Q: The target is an NADH dehydrogenase transcriptional regulator from Gammaproteobacteria: MEKRLPGLDLDALRSFVTGMECGSFAQAALRLSRSTSAVSAQLKKLESQCGAALVTKQGRHLVLTAEGEKLMSYARRLLALQ

The starting antibody Fv, numbered sequentially along each chain, is: VH: EVQLVQSGAEVKKPGSSVKVSCKASGGSFRSSTISWVRQAPGQGLEWMGVIIRVTGRINYAQKFQGRVTITADESTSTAYMELSSLRSEDTAVYYCARRLIGIEGGSRDYWGQGTLVTVSS VL: NFMLTQPHSVSESPGKTVTISCTRSSGNIGRGLVQWYQQRPGSAPTTVIYEGSNRPSGVPDRFSGSIDSSSNSASLTISGLKTEDEADYYCQSKDSGNLIRVFGGGTKLTVL

All structures and binding outcomes here are computed, not measured.

The first design changes VH Ser31 to Phe, Thr33 to Asn and Ile101 to Asn. VH Ser31 and Thr33 only graze the target, while Ile101 rests against target Met20, Gly23 and Leu62 and shares a backbone hydrogen bond with Leu62. Is the prediction better, worse or a tie?

A: Far worse, with no reliable pose. Putting a polar amide against a hydrophobic patch is a plausible cause, though the edits are not separated.

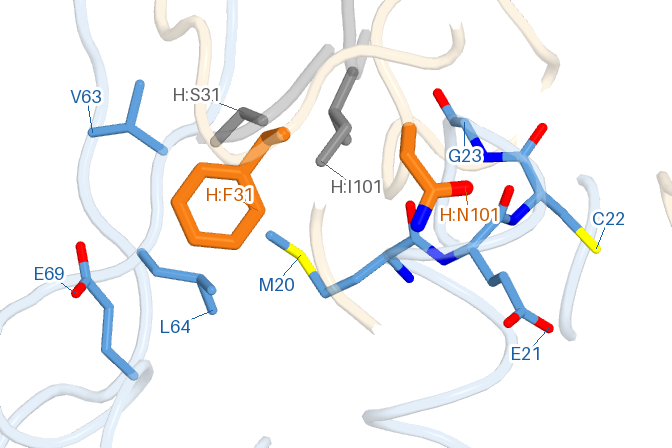
VH Ile101 to Asn and Ser31 to Phe are overlaid on the parent's pose, with old side chains gray, new ones orange, and target residues, including Met20 and Val63, blue. Throughout, dashed lines are the polar contacts of just the one model drawn; the text goes by what most predictions agree on, which may be fewer bonds.

Q: The next changes VH Ser31 to Met, Ile52 to His and Ile101 to Thr. VH Ile52 lies against target Glu21. Does this help or hurt predicted binding?

A: It hurts badly, and no dependable complex emerges. Threonine branches like isoleucine, but its hydroxyl may suit target Met20 and Leu62 poorly. The other edits could also contribute.

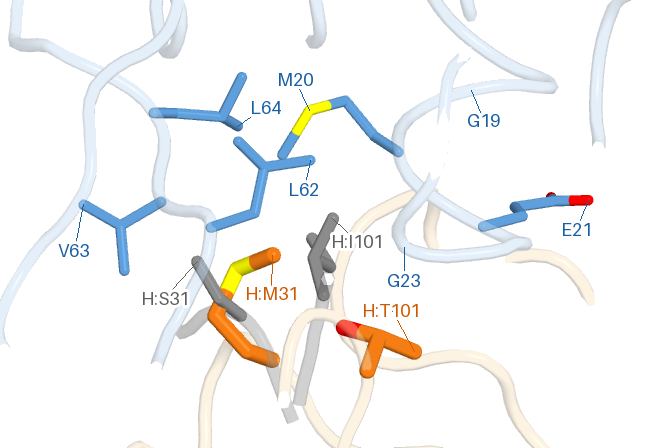
VH Ile101 to Thr and Ser31 to Met appear with target Met20, Leu62 and Val63.

Q: Take VH Ile52 to Val, VH Arg57 to Gln and VL Asp95 to Trp. Both VH residues meet target Glu21, the arginine through a salt bridge, while the aspartate skims target Arg31. Is affinity expected to increase?

A: No, a large decrease is expected, and the pose is uncertain. Removing a positive charge and shortening its neighbor probably loosens CDR-H2's hold on target Glu21.

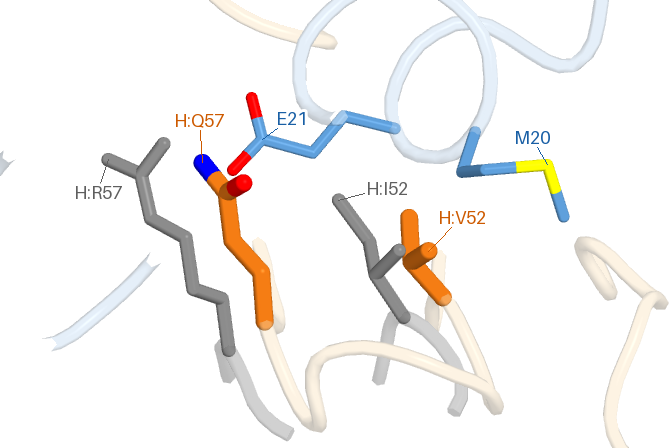
VH Ile52 to Val and Arg57 to Gln are shown beside target Met20 and Glu21.

Q: What about VH Ile101 to Val, VH Arg108 to Lys and VL Asn98 to Leu? The arginine has no lasting target contact, and the asparagine hydrogen-bonds to target Glu21's backbone. Does the modelled grip weaken or strengthen?

A: It strengthens, so this becomes the parent. VH Val101 keeps isoleucine's contacts, suggesting a smaller hydrophobe fits, and VL Leu98 lies against target Cys22 and Arg31. VH Lys108 stays uninvolved, while VH Ser107 gains a hydrogen bond to target His61. No single edit can take the credit.

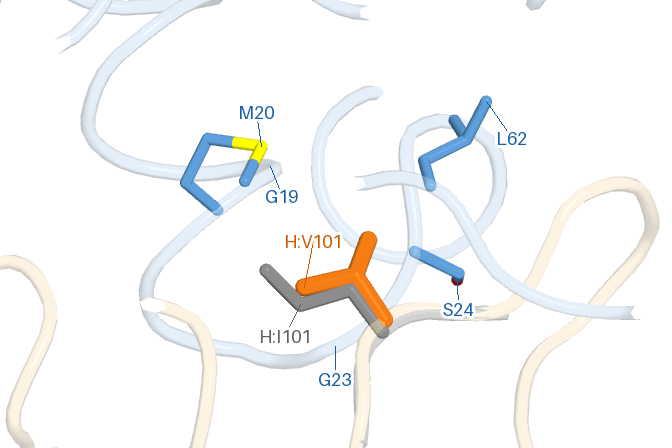
VH Ile101 to Val is shown among target Met20, Gly23 and Leu62.

Q: Now come VH Thr55 to Trp, VH Ile103 to Leu and VL Glu51 to His. The threonine hydrogen-bonds to target Glu21 and touches Met72 and Arg76. The isoleucine lies across target Lys57, Arg60, His61 and Leu62, and the glutamate hydrogen-bonds to target Gln27. Better, worse or a tie?

A: Predicted far worse, without a trustworthy pose. Tryptophan may crowd the target helices where threonine's small hydroxyl fits, although all three edits disturb existing contacts.

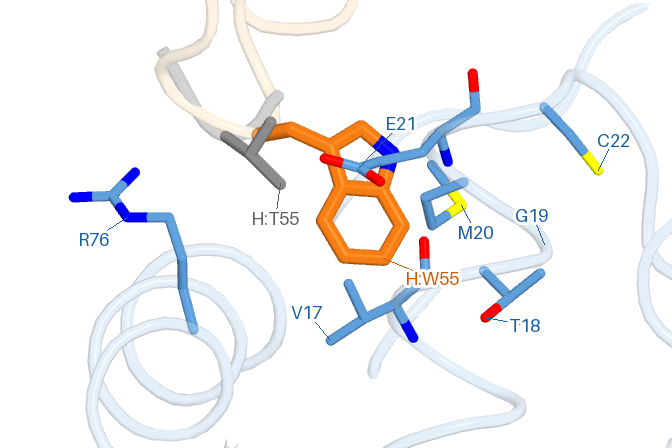
VH Thr55 to Trp is overlaid on the parent's pose near target Glu21 and Arg76.

Q: Suppose VH Val101 to Ile and VL Leu98 to Asn restore the starting residues, alongside VL Gly32 to Tyr. That glycine has no persistent contact. Does this help or hurt?

A: It helps predicted binding, and all three carry forward. VH Ile101 keeps valine's contacts, and VL Asn98 regains its bond to target Glu21 while touching Cys22 and Arg31. VL Tyr32 leans on target Arg31, and VL Arg31 gains a hydrogen bond to target Ser33. An aromatic ring is a good partner for arginine, which may explain the gain.

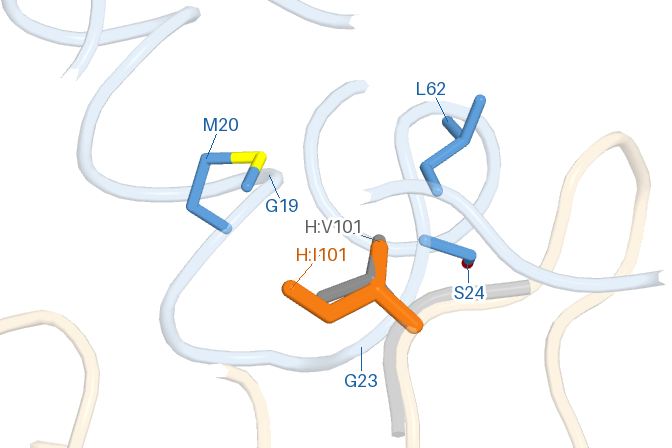
VH Val101 to Ile appears with target Met20, Gly23 and Leu62.

Q: Should VH Ile103 to Glu with VL Tyr32 to Trp raise affinity? The old residues cover the target's Lys57 to Leu62 hairpin and Arg31, respectively.

A: No, a decrease is expected. VH Glu103 forms a salt bridge with target Lys57 but lets go of Arg60, His61 and Leu62. VL Trp32 touches target Gln27 and Arg31. The charge pair apparently cannot replace broad nonpolar contact.

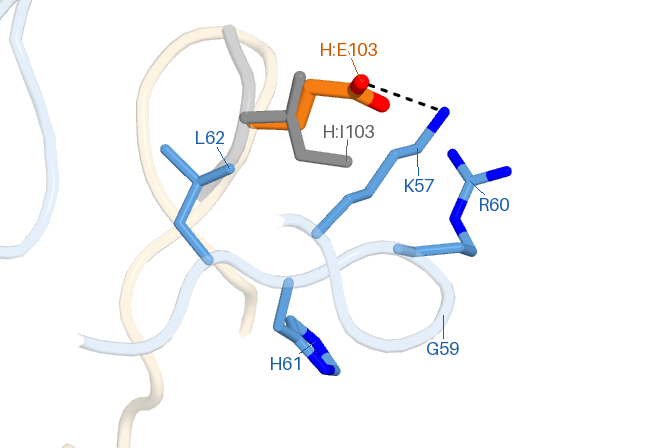
VH Ile103 to Glu is shown with target Lys57, Arg60, His61 and Leu62.

Q: Pair VL Tyr32 to Trp with VH Gly102 to Thr instead. The glycine bonds backbone to backbone with target Gly23. Is the grip weaker or stronger?

A: Much weaker, by prediction. VL Trp32 makes the same contacts as in the previous design, and VH Thr102 bonds to the backbones of target Gly23 and Phe25. However, VH Ile103 loses target Arg60, and VH Thr55 loses target Met72. A side chain here may shift how the loop sits.

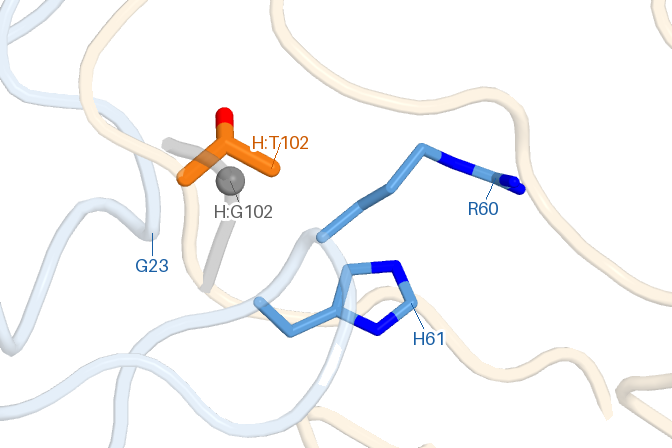
VH Gly102 to Thr appears near target Gly23, Arg60 and His61.

Q: How would you tag VH Gly27 to Arg with VL Asn98 to Met: better, worse or tie? The glycine brushes target Gln58, and the asparagine bonds to target Glu21's backbone.

A: Far worse in the prediction. VH Arg27 makes only glancing contacts, and VL Met98 touches target Gln27 and Arg31 without the hydrogen bond. VH Thr55 also loses its bond to target Glu21. Since VL Leu98 lacks asparagine's bond in an improved design, that loss alone is an unlikely explanation.

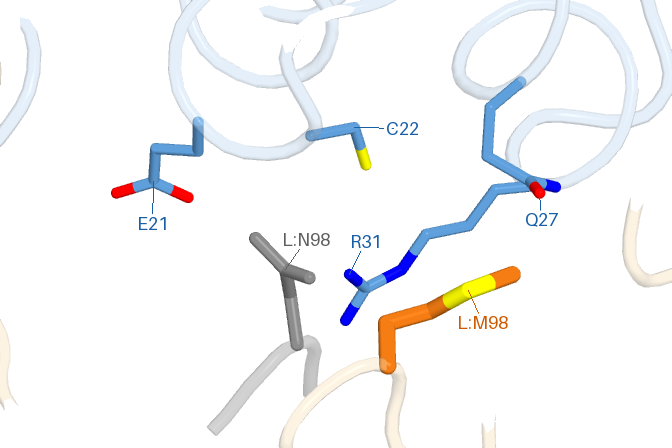
VL Asn98 to Met is shown with target Glu21, Cys22, Gln27 and Arg31.

Q: Do VH Ile101 to Lys and VL Lys94 to Gly help or hurt? The isoleucine occupies the hydrophobic patch, and the old lysine just reaches target Cys22 and Arg31.

A: They hurt predicted binding greatly. VH Lys101 still touches target Met20 and Leu62 and bonds to the backbones of Gly19 and Cys22, but VH Gly102 loses its bond to target Gly23. VL Gly94 makes no stable contact. Accommodating a charge in this patch probably costs more than the new bonds return.

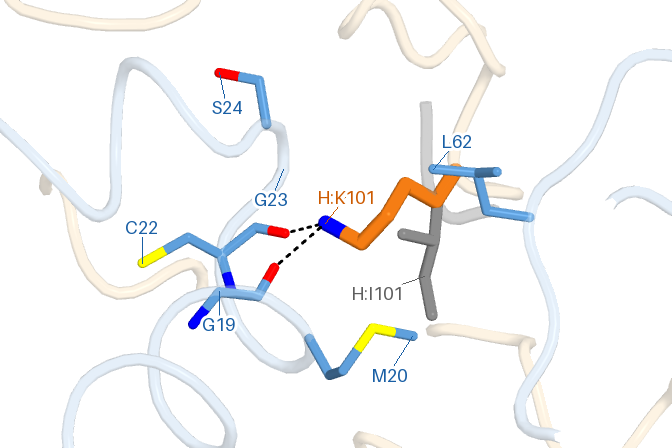
VH Ile101 to Lys appears among target Gly19, Met20, Cys22 and Leu62.

Q: Consider VH Ile52 to Leu and VL Arg31 to Lys. The isoleucine touches target Glu21, and the arginine hydrogen-bonds to target Gln27 and Ser33. Is higher affinity expected?

A: No, lower affinity is expected. VH Leu52 keeps its contact, but VL Lys31 loses those bonds, perhaps because lysine has less reach and fewer hydrogen-bonding options.

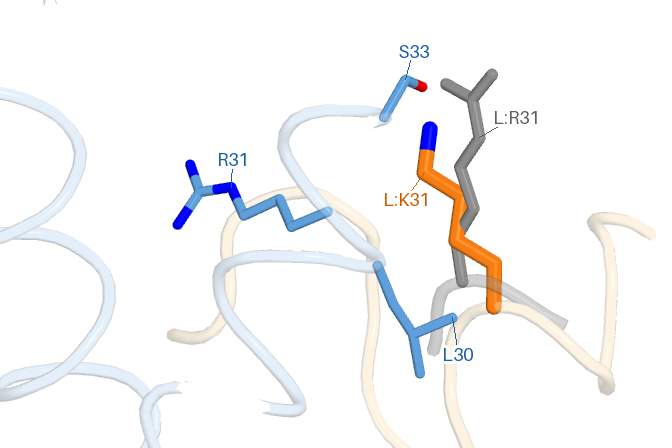
VL Arg31 to Lys is shown beside target Leu30, Arg31 and Ser33.

Q: What if VL Arg31 to Lys accompanies VH Thr55 to Leu and Gly105 to Leu? The threonine bonds to target Glu21, and the glycine skims target Ser24 and Ala26. Does the grip weaken or strengthen?

A: The modelled grip weakens sharply. VL Lys31 bonds to target Ser33 this time, and VH Leu105 adds little. VH Leu55 still touches target Glu21 but lacks a hydroxyl to bond with it, while VH Ile103 loses target Arg60 and His61. Both losses may matter.

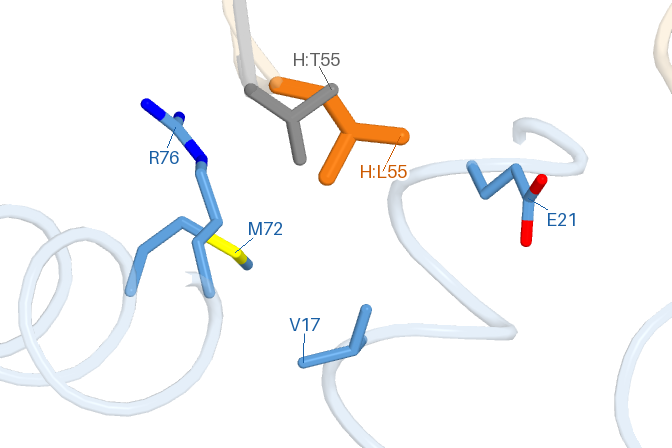
VH Thr55 to Leu appears with target Glu21, Met72 and Arg76.

Q: Next are VH Ser31 to Val, Thr55 to Gln and Gly102 to Trp. The serine grazes the target's Leu62 to Leu64 strand, and the others bond to target Glu21 and Gly23, respectively. Better, worse or a tie?

A: Predicted far worse, with no convincing placement. Tryptophan may be too bulky where glycine brings the backbones together, though its effect is not isolated.

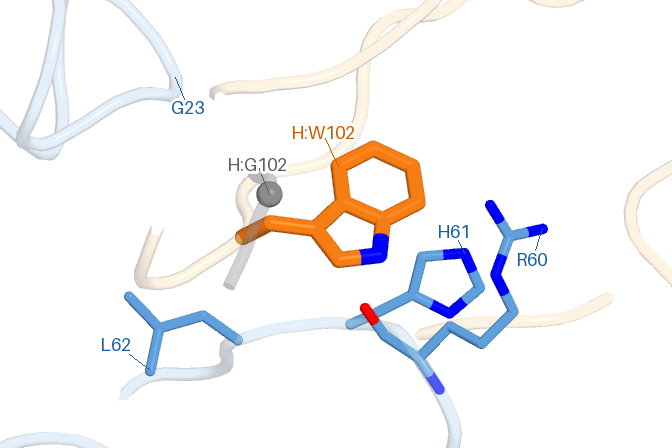
VH Gly102 to Trp is shown near target Gly23, His61 and Leu62.

Q: Do VH Thr55 to Tyr, Ile101 to Trp and Gly102 to Lys help or hurt? Together, the old residues hold target Met20, Glu21, Gly23 and Leu62.

A: They hurt severely in the prediction, leaving the pose unresolved. Enlarging all these closely fitted residues probably keeps the loops from seating.

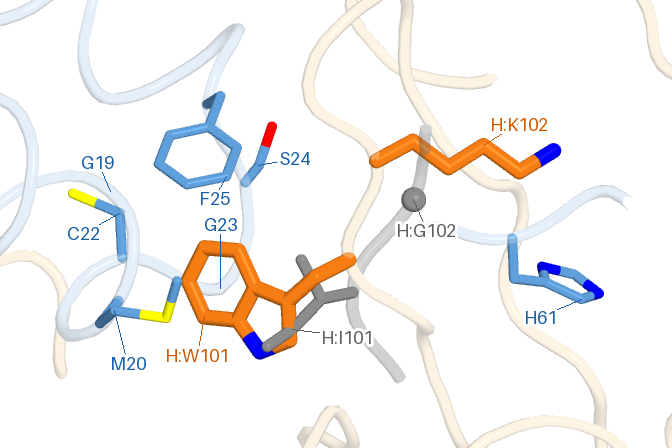
VH Ile101 to Trp and Gly102 to Lys appear with target Met20, Gly23 and His61.

Q: Take VH Arg57 to Gly, Ile103 to Leu and Ser107 to Tyr. These replace the salt bridge partner of target Glu21, the residue across the target hairpin and a hydrogen-bond partner of target His61. Should affinity rise?

A: No, a large drop is expected, and the pose is unreliable. The missing charge is a plausible cause. VH Leu103 again appears in a poor design, but never alone.

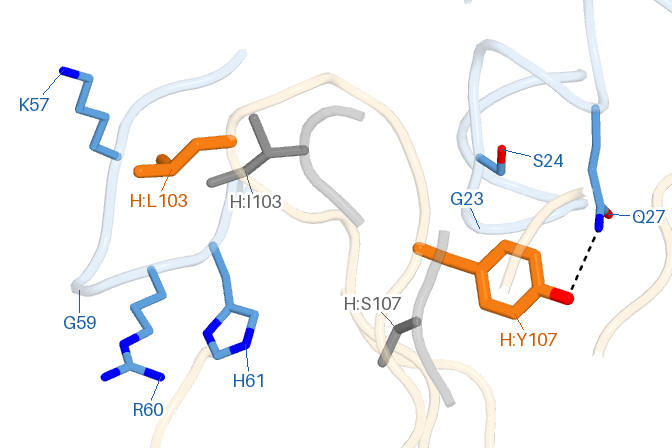
VH Ile103 to Leu and Ser107 to Tyr are shown with target Ser24, Lys57 and His61.

Q: How about VH Gly106 to Ala, VH Ser107 to Asn and VL Glu51 to Gln? The glycine brushes target Gly23 and Ser24, the serine bonds to target His61, and the glutamate now bonds to target Ser24. Weaker grip or stronger?

A: Much weaker, as computed. These modest edits may disturb a tight turn and its hydrogen bonds, but without a credible pose the cause remains open.

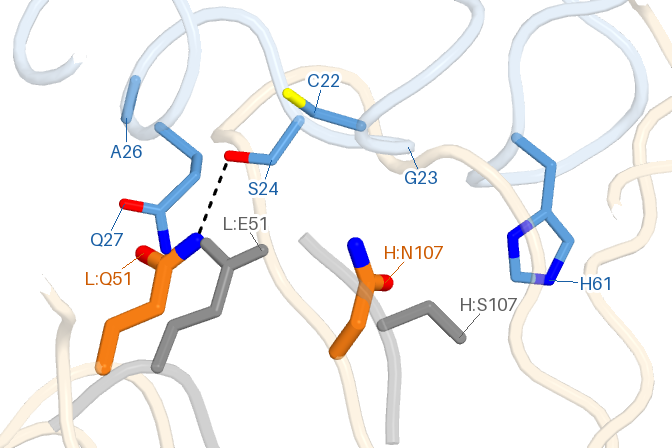
VL Glu51 to Gln and VH Ser107 to Asn appear near target Ser24, Gln27 and His61.

Q: Tag VH Ile101 to Tyr with VL Tyr32 to Arg, replacing the residues on the hydrophobic patch and on target Arg31. Better, worse or tie?

A: Far worse, by prediction. VH Tyr101 keeps the patch contacts and adds hydrogen bonds, but VH Gly102 and Thr55 lose theirs to target Gly23 and Glu21. The larger ring may displace them. VL Arg32 meets target Ala26 and Leu30 instead of Arg31, possibly reflecting charge repulsion.

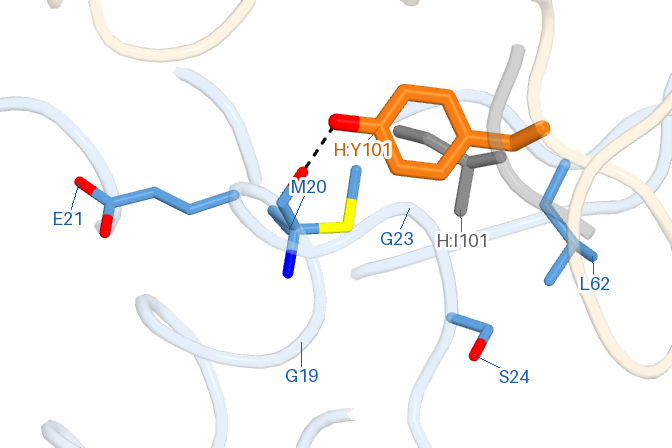
VH Ile101 to Tyr is shown among target Met20, Glu21, Gly23 and Leu62.

Q: Do VH Asp109 to Tyr and VL Lys94 to Asp help or hurt? The old aspartate has no consistent target contact, and the lysine grazes target Cys22 and Arg31.

A: They help predicted binding, and both are kept. VL Asp94 forms a salt bridge with target Arg31, and VH Arg99 gains a bond to target Cys22's backbone. Swapping a like charge for an opposite one is the likely benefit, although VH Tyr109, still off the target, could act indirectly.

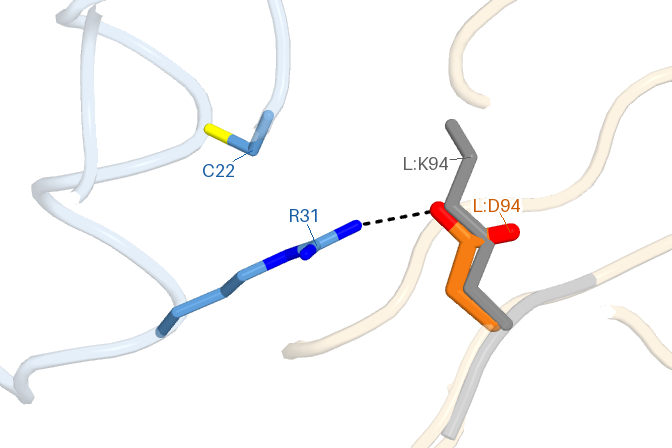
VL Lys94 to Asp appears beside target Cys22 and Arg31.

Q: Which design ranks highest overall?

A: This last one, predicted to be far better than the start. It carries VH Arg108 to Lys and Asp109 to Tyr, with VL Gly32 to Tyr and Lys94 to Asp: VH: EVQLVQSGAEVKKPGSSVKVSCKASGGSFRSSTISWVRQAPGQGLEWMGVIIRVTGRINYAQKFQGRVTITADESTSTAYMELSSLRSEDTAVYYCARRLIGIEGGSKYYWGQGTLVTVSS VL: NFMLTQPHSVSESPGKTVTISCTRSSGNIGRYLVQWYQQRPGSAPTTVIYEGSNRPSGVPDRFSGSIDSSSNSASLTISGLKTEDEADYYCQSDDSGNLIRVFGGGTKLTVL

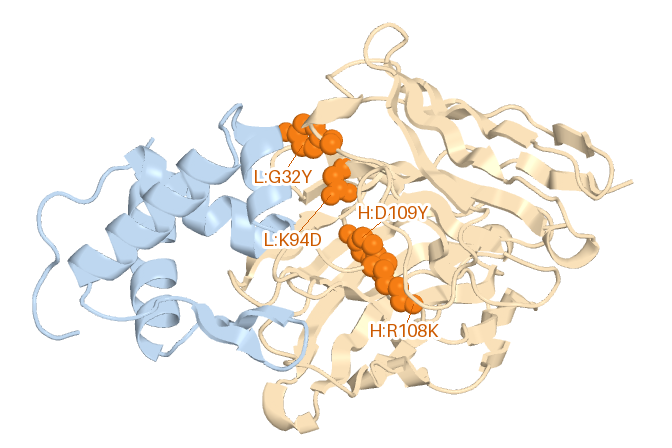
The final complex shows the target in pale blue and the binder in pale orange, with side chains that differ from the start as orange spheres.

Q: What does this target want from a binder?

A: In CDR-H3, the predictions favor a compact hydrophobe, isoleucine or valine, at VH 101 against target Met20 and Leu62. Beside it, they favor VH Gly102 for the backbone bond to target Gly23, VH Ile103 across the hairpin, and small, polar VH Ser107 at target His61.

Around target Glu21, they favor the nonpolar surface of VH Ile52, the hydroxyl of VH Thr55 and the positive charge of VH Arg57. Around target Arg31, they favor aromatic VL Tyr32 and acidic VL Asp94, with asparagine or leucine at VL 98 and VL Arg31 reaching toward target Ser33.

They disfavor designs that put polar, charged or aromatic residues at VH 101, add a side chain at VH 102, enlarge VH 55 or remove the charge at VH 57. Because every design combines edits, these preferences are inferences. Repeatedly, though, a new hydrogen bond or salt bridge fails to improve predicted binding when established contacts are lost with it.